# Fitting a nanobody to the phenylalanine loop of Prp

A phenylalanine in a surface loop is the landmark of this site on the ribosomal processing cysteine protease Prp from Catenibacterium. The binder is a nanobody (VHH) that gathers several hydrophobic side chains around that ring. Every structure and effect described here is predicted, and none has been measured.

Target sequence: MTHVDVVYHAGQIQSIKVEGHAGQDEYGKDLACAGISTAVVGIYNMLEAKGFMKDGNLANVESGYSYFEIFNNREDYQIILETLLKILETVEYSYEQYVKINTREV

Starting nanobody: QVQLQESGGGLVEAGGSLRLSCLGSGLDDDPNSMGWFRQAPGKEREFVASIITEIDLTNYADSVKGRFTISRDNAKNTVYLQMSSLKPEDTAVYYCAGIYENVGIVWGQGTQVTVSS

In silico complex, binder last:
């Protein structure tokens, strides 16, 4: 099961954590994990290119841990992270037994 | 209420060292991550260093890489910034920040570091 935890502050994304998306042999789970892994790597690369490391933290560990968090927000970071969330929601819709998205406001 | 308090700032000659501390109070849980930022007069606040506590992953701004070290003492709810080979351009107010699961981001009030030549 891939777990996605999204934290909002003042209606804006504060952090996204994705765990358990490492490759598996089970049919359907392998497809979900591949889709999620591609999405997190793509968003990681986009944020890095935008200089995100000056304003937040990025982690992407091949064993299935990805983390995006904001210390100093910018509008473009929100658009990029909202895009990631929409992609993850799309995977969840197609593979609901393998993906769980939880959101909360702090 | 969660609060962060920086200490260890001061005046130091170029080439010297300082150790900043950031003590968290009113916290029941460890932060998800901690970071140090700095702001020089007339400039925007800039990233210095951070640590993702779950995986002990550290990150540094290029301008401080090899000179500054972030570390954490879980037992004391404290994060440190060891600064060495200090330069006049390191002069700034240094802010600690933490991201906590139940409150989000918390900022300290800052500690002044002044590096003279």
């Amino acid at each position: 099961m891939t777990h996605v935890d999204v934290v909002y502050h003042a209606g804006q994304i504060q952090s996204i954590k994705v765990e358990g998306h490492a490759g598996q042999d089970e049919y359907g789970k392998d497809l979900a994990c591949a889709g999620i892994s591609t999405a997190v790597v793509g968003i990681y690369n986009m944020l890095e290119a935008k200089g995100f490391m000056k304003d937040g933290n990025l982690a992407n560990v091949e064993s299935g841990y990805s983390y995006f968090e904001i210390f100093n927000n910018r509008e473009d970071y929100q658009i990029i992270l909202e895009t990631l969330l929409k992609i993850l929601e799309t995977v969840e819709y197609s593979y609901e037994q393998y993906v769980k998205i939880n959101t909360r406001e702090v | 209420q969660v609060q962060l308090q920086e200490s260890g700032g001061g005046l130091v000659e170029a080439g010297g060292s300082l150790r900043l501390s950031c003590l968290g109070s009113g916290l029941d849980d460890d932060p998800n991550s901690m970071g140090w930022f700095r702001q020089a007069p007339g400039k925007e606040r800039e990233f210095v260093a951070s640590i993702i506590t779950e995986i002990d992953l550290t990150n540094y701004a290029d301008s401080v890489k090899g000179r500054f070290t972030i570390s954490r003492d879980n037992a004391k709810n404290t994060v440190y910034l060891q600064m060495s080979s200090l330069k006049p351009e390191d002069t700034a107010v240094y802010y600690c920040a933490g991201i906590y699961e139940n409150v989000g981001i918390v900022w300290g009030q800052g500690t002044q570091v002044t590096v003279s030549s």

Numbering runs sequentially along each chain, without an antibody scheme. At the start, binder Phe37, Ala97, Ile99, Ile105 and Trp107 surround target Phe71. Binder Ser33 and Ser50 hydrogen-bond to target Glu69 and Asn57 respectively, while binder Glu54 and Glu101 form salt bridges with target Lys17 and Arg104. Each variant is built on the running best and compared with it.

## CDR2 against target Asn57 and Tyr67

The first variant combines I52A, N102S and G104L, and it ranks far lower than the start. Binder Ile52 had rested against target Asn57 and Tyr67, whereas the two CDR3 residues only grazed the target's C-terminal end. No reliable pose emerges. Lost isoleucine packing is a plausible cause, but the three mutations cannot be separated.

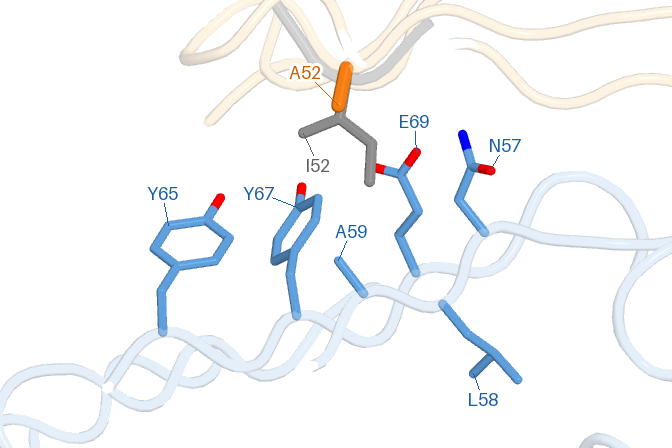
I52A laid onto the earlier pose, with the old side chain gray, the new one orange and target residues, including Asn57 and Tyr67, blue. Only one of the repeated predictions is pictured each time, with dashes for its possible hydrogen bonds; only those that persist from model to model count as bonds in the text.

With S50W, I51R and I52S, predicted affinity decreases sharply. Binder Ser50 had hydrogen-bonded to target Asn57, which Ile52 leaned on and Ile51 only brushed. The variant has no convincing pose, perhaps because it crowds a small polar site while stripping the packing next door.

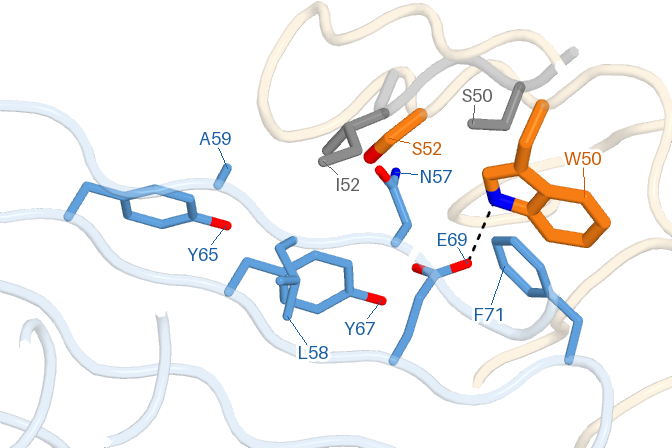
I52S and S50W beside target Asn57, Tyr67 and Phe71.

## CDR3 and the target's Phe71 loop

The predicted effect of S50L, I99R and I105Y is negative. Binder Leu50 trades the serine's hydrogen bond for packing on target Asn57 and Phe71. Arg99 loses the isoleucine's contact with Phe71 and hydrogen-bonds to target Gln14, Ser15 and Tyr67, while Tyr105 keeps Phe71 and bonds to the backbone of target Ile70. The added polar contacts may not repay the cost of shedding water and losing the original interactions.

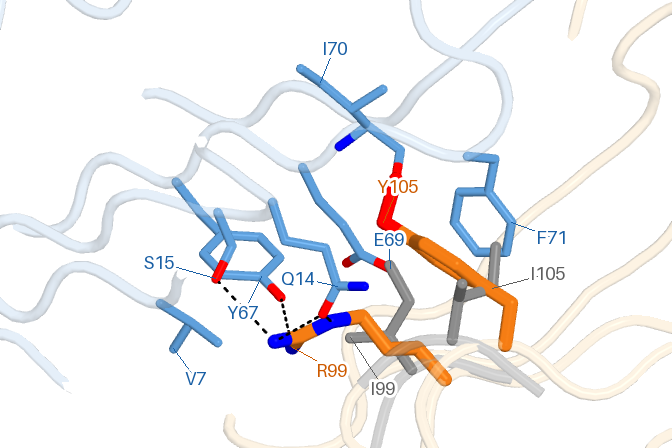
I99R and I105Y among target Gln14, Ser15, Glu69, Ile70 and Phe71.

L57K with I105L leaves predicted affinity essentially unchanged, so neither is kept. Binder Lys57 still lies against target Ala59 and adds a hydrogen bond to the backbone of target Leu58. Leu105 stays on target Phe71 and bonds through its own backbone to target Gln14. Binder Asn32 also gains target Tyr67, but Phe47 loses target Met53 and Trp107 loses Phe71, so gains and losses may cancel.

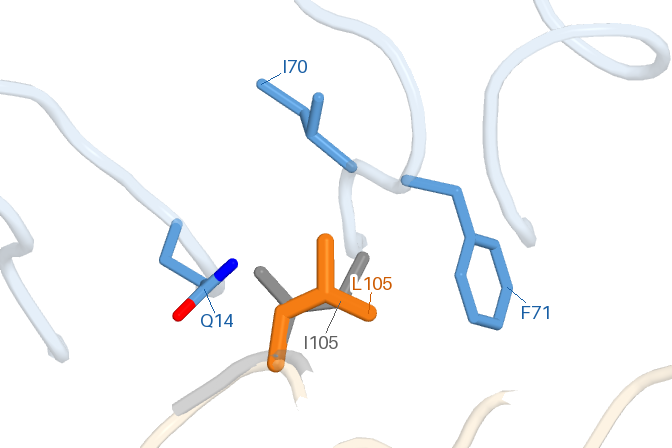
I105L near target Gln14, Ile70 and Phe71.

## CDR1, CDR2 and the strand carrying target Glu69

A variant carrying S33R and N102K ranks far lower. Binder Ser33 had hydrogen-bonded to target Glu69, and Asn102 had sat lightly against target Arg104 and Val106. An arginine facing a glutamate sounds attractive, yet no dependable pose results. It may be too long for the gap, and the lysine may also be repelled by Arg104.

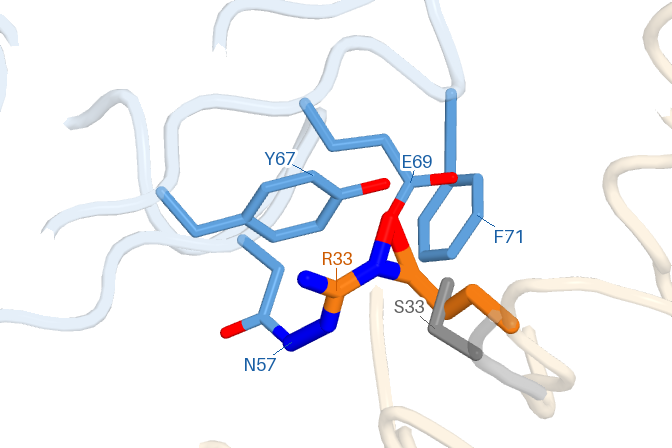
S33R with target Asn57, Tyr67, Glu69 and Phe71.

S33W, E101Q and N102R together have a strongly negative predicted effect. The mutations remove both the hydroxyl that bonded to target Glu69 and the charge that paired with target Arg104, while placing a positive charge near that arginine. Any of these could explain why the complex cannot be modelled with confidence.

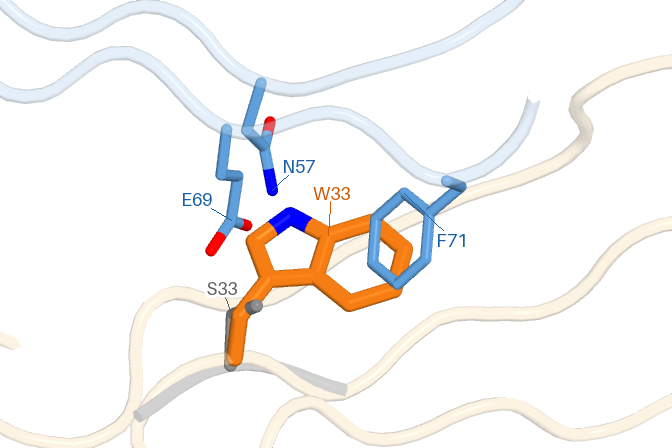
S33W laid onto the earlier pose, next to target Asn57, Glu69 and Phe71.

Predicted affinity decreases with N32S, I51Y and N59G. Binder Ser32 turns a glancing contact with target Tyr67 into a hydrogen bond, and position 51 still hardly reaches target Asn57. Gly59, however, loses the asparagine's packing on target Met53 and its hydrogen bond to Asn57, which looks like the main cost.

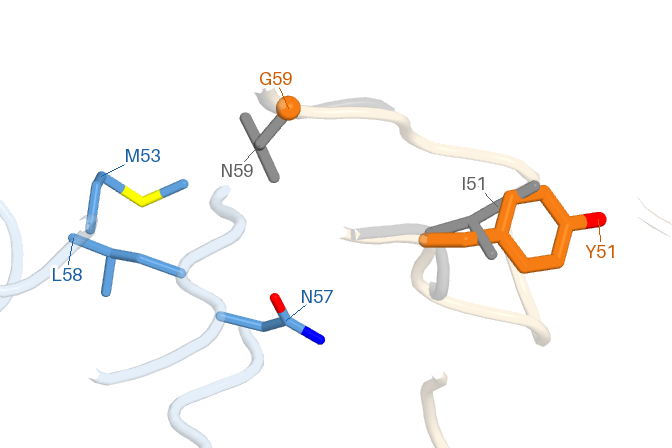
N59G and I51Y opposite target Met53, Asn57 and Leu58.

The combination of S33A, N102R and V103T ranks lower. Binder Ala33 cannot make the serine's hydrogen bond to target Glu69, Arg102 only skims target Val106, and Thr103 loses the valine's faint contacts. Alanine adds no bulk, so the result suggests that the serine hydroxyl itself is useful, although the CDR3 mutations may contribute.

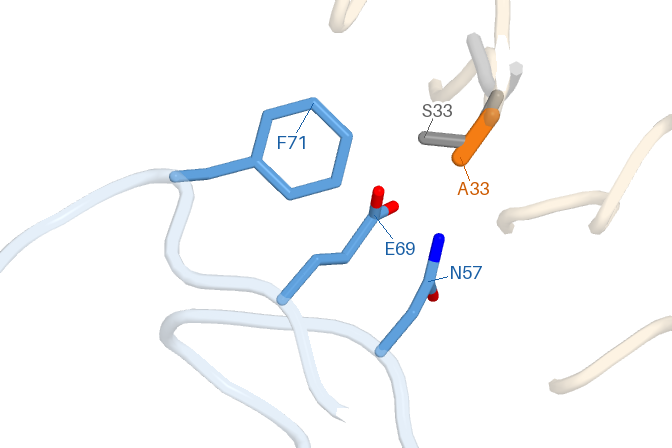
S33A facing target Asn57, Glu69 and Phe71.

For S33I, L57N and I105Y, predicted affinity decreases steeply. The original residues touched target Glu69, Ala59 and Phe71 respectively, and the variant finds no settled pose. Tyr105 was compatible with a pose earlier, so suspicion falls more on the branched, nonpolar Ile33 or on the loss of binder Leu57.

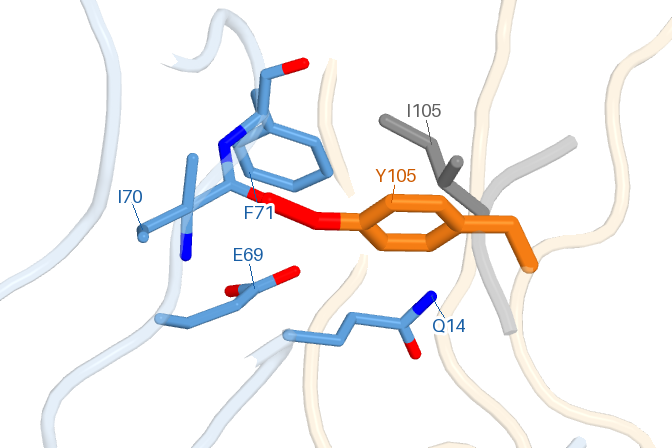
I105Y alongside target Gln14, Glu69, Ile70 and Phe71.

I52M, L57F and I105E give a variant that ranks far lower. All three replace aliphatic side chains that packed on the target, at Asn57 and Tyr67, at Ala59 and at Phe71 respectively. Without a trustworthy pose the cause stays open, though a carboxylate is generally costly to bury against a phenyl ring.

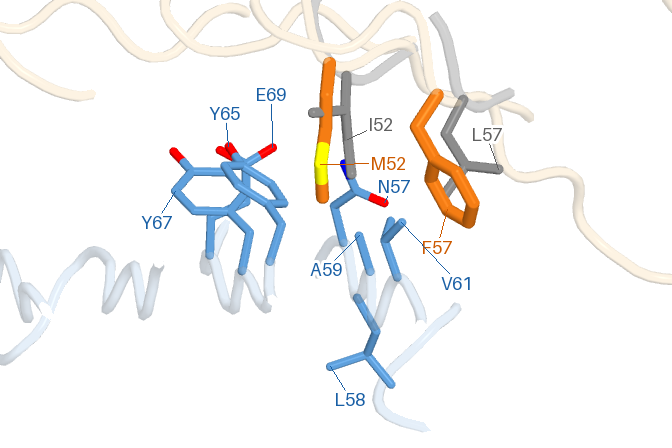
I52M and L57F near target Asn57, Ala59, Tyr65 and Tyr67.

The predicted effect of S33Y, I52E and E101R is strongly negative. The serine that bonded to target Glu69 becomes bulky, the isoleucine on target Tyr67 becomes charged, and the partner of target Arg104 reverses its charge. No clear pose remains, and each mismatch could be responsible.

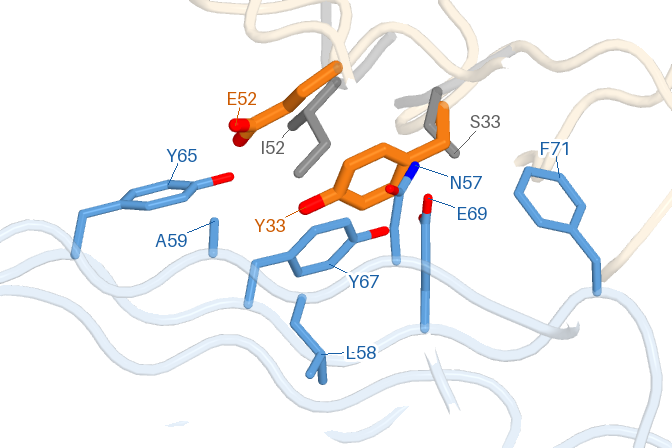
I52E and S33Y laid onto the earlier pose, with target Asn57, Tyr67 and Glu69.

## CDR3 between target Phe71 and the C-terminal end

With G35I, E101G and G104M, the design ranks lower. Binder Ile35 packs on target Phe71, which the glycine scarcely reached, and Val103 gains target Val106. However, binder Ala97 and Trp107 lose Phe71, and Phe47 loses target Lys54. Gly101 gives up the salt bridge, packing and backbone hydrogen bond to target Arg104, and Met104 finds no lasting partner. These losses probably outweigh the new packing.

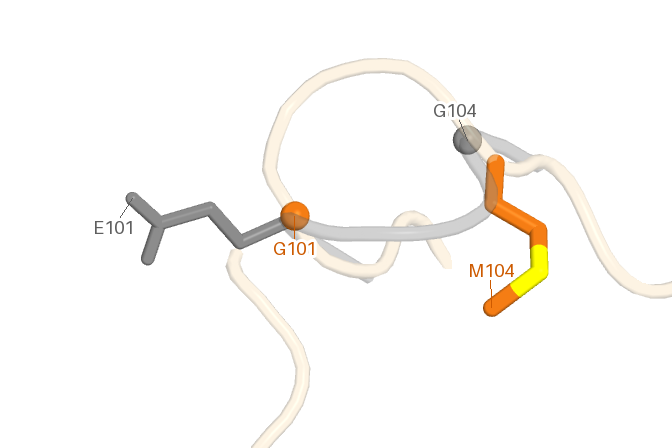
E101G and G104M, with the old binder laid onto the new pose and no target residue close enough to draw.

Predicted affinity decreases greatly for S50Q, N102F and G104L. Only binder Ser50 had a substantial contact, its hydrogen bond to target Asn57. Glutamine is polar too but may be too long to reproduce that bond. With no credible pose, the two CDR3 mutations remain suspects as well.

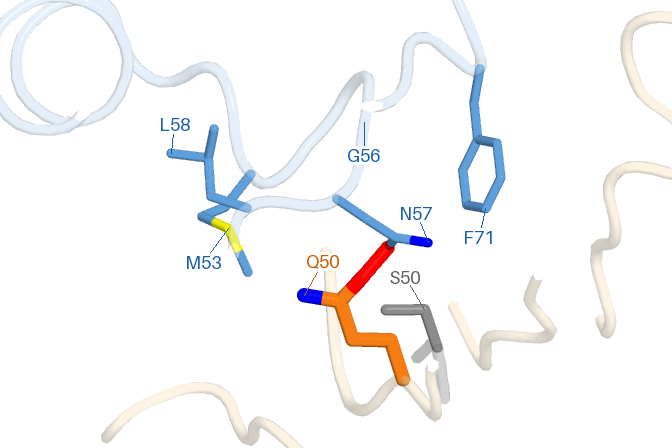
S50Q amid target Met53, Gly56, Asn57 and Phe71.

M34A, V103T and I105L have a positive predicted effect, and this variant becomes the running best. Binder Leu105 retains the packing on target Phe71 and again adds a backbone hydrogen bond to target Gln14. Positions 34 and 103 remain marginal, while binder Phe47 loses target Met53 and Asn59 loses its bond to target Asn57. I105L and V103T each appeared earlier without a net gain, so no single mutation can take the credit.

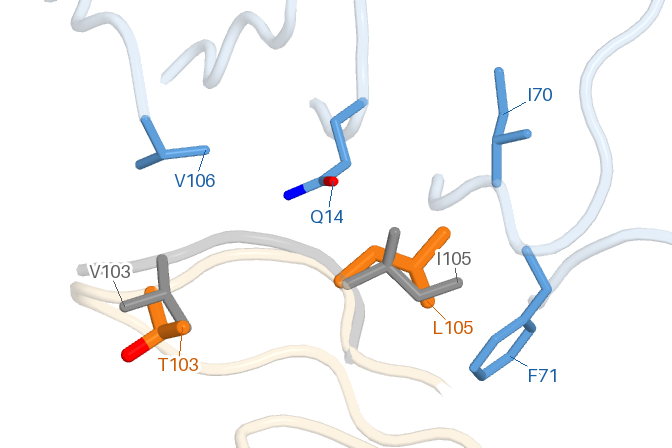
I105L and V103T with target Gln14, Phe71 and Val106.

Adding E101Y and G104L yields a variant that ranks far lower than the new running best. Tyrosine cannot replace binder Glu101's salt bridge to target Arg104, and Gly104 had only brushed target Gln14 and Val106. No firm pose is found. That is true of all three variants containing G104L, so the leucine may share the blame.

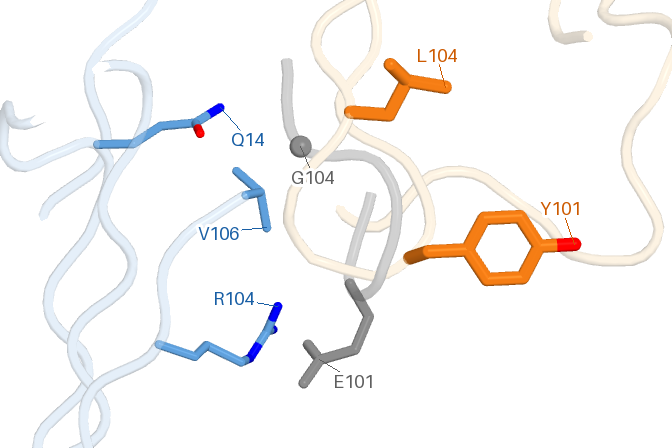
E101Y and G104L beside target Gln14, Arg104 and Val106.

## The CDR1 and CDR2 face and its surroundings

For I52T and L57H, the predicted effect is negative. In the running best, binder Ile52 covers target Asn57, Ala59 and Tyr67, but threonine reaches only Tyr67. Binder His57 keeps the leucine's contact with Ala59. Elsewhere, Phe47 regains target Met53, Glu101 loses its backbone bond to target Arg104, and Trp107 leaves target Phe71. Threonine's smaller hydrophobic surface is a likely contributor.

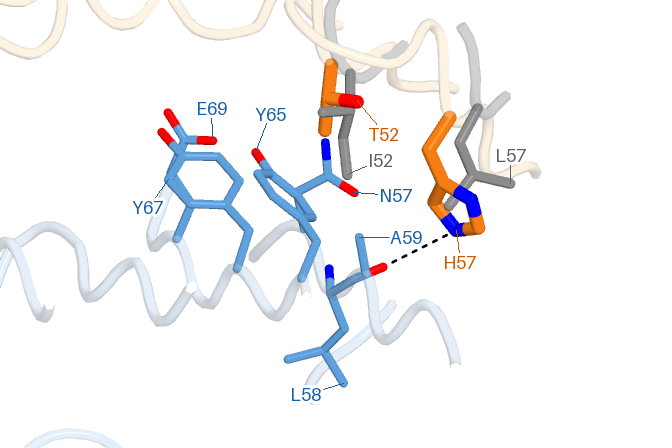
I52T and L57H against target Asn57, Ala59 and Tyr67.

With D30T and P31L, predicted affinity increases, and both mutations join the running best. Neither binder position has a consistent target contact before or after, so the contacts do not explain the gain. An indirect effect on the shape of CDR1 is possible.

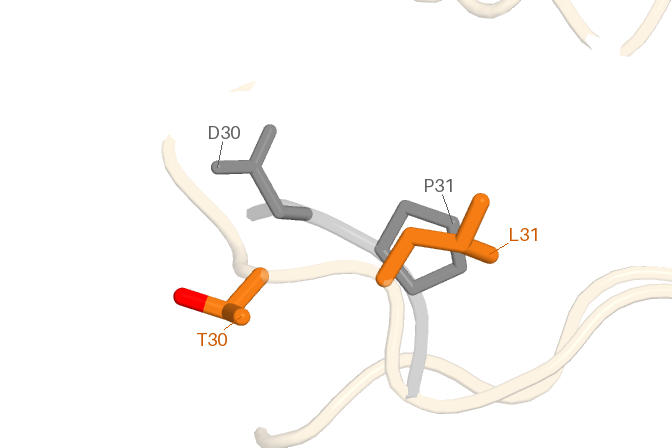
D30T and P31L, with no target residue near enough to be drawn.

The variant with S33R, S50L and I52V ranks far lower. It removes the serines that bonded to target Glu69 and Asn57 and shortens the side chain lying on target Tyr67. Like every variant with a large residue at binder position 33, it lacks a reliable pose, which points to limited room there.

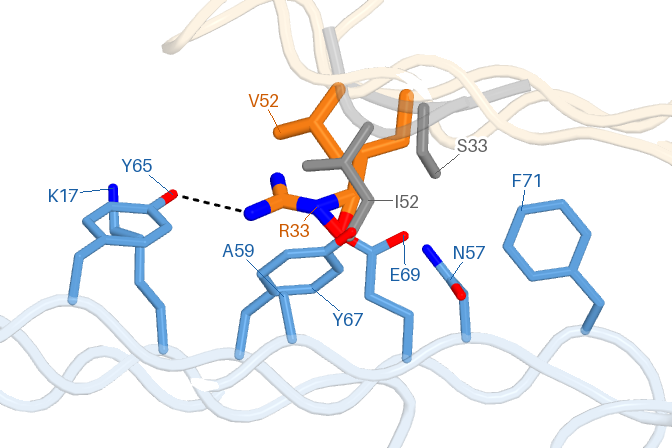
S33R and I52V near target Asn57, Tyr67 and Glu69.

G35W, G104Y and L105Q produce a variant that ranks higher, and all three are kept. Where binder Gly35 hardly met target Phe71, tryptophan packs on target Gly56, Asn57 and Phe71, apparently filling spare space. Tyr104 replaces a faint contact with target Val106 by packing on target His9 and Gln14. Gln105 lies on Phe71 as leucine did and also hydrogen-bonds to its backbone, a dual role suited to a long, neutral amide. Binder Asn59 gains a bond to the backbone of target Met53, and Glu101 regains packing on target Arg104. The gain belongs to the three mutations as a set.

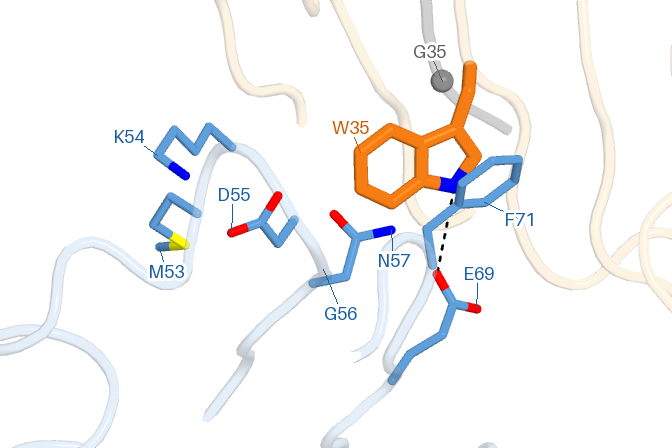
G35W among target Gly56, Asn57, Glu69 and Phe71.

## The whole interface

This last variant is the overall best and ranks far higher than the start, with a confidently predicted interface. It carries D30T, P31L, M34A, G35W, V103T, G104Y and I105Q.

Final nanobody: QVQLQESGGGLVEAGGSLRLSCLGSGLDDTLNSAWWFRQAPGKEREFVASIITEIDLTNYADSVKGRFTISRDNAKNTVYLQMSSLKPEDTAVYYCAGIYENTYQVWGQGTQVTVSS

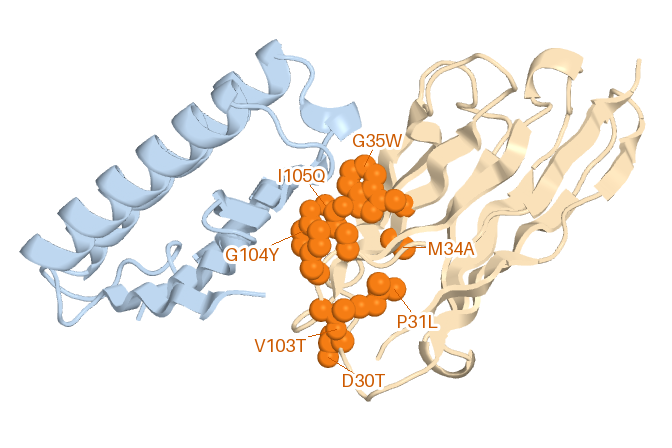
The final complex, with the target pale blue, the binder pale orange and side chains that differ from the start as orange spheres.

The predictions favor a largely hydrophobic cup around target Phe71, made of binder Trp35, Phe37, Ala97, Ile99 and Trp107. At its rim, the best combination has a neutral Gln105 that both packs and hydrogen-bonds, and an aromatic Tyr104 over target His9 and Gln14.

Beside the cup, they favor small hydroxyl side chains at binder positions 33 and 50 for target Glu69 and Asn57, isoleucine at 52 for target Asn57 and Tyr67, asparagine at 59 for target Met53, and glutamate at 101 for target Arg104. Binder Glu54 and Ile55 also lie on target Tyr65, with Glu54 paired to target Lys17, but neither was varied.

The predictions disfavor variants that enlarge binder Ser33 or Ser50, shrink or charge Ile52, remove the acid at 101, or put leucine at 104. Because every variant combines mutations, these preferences are inferences from recurring patterns.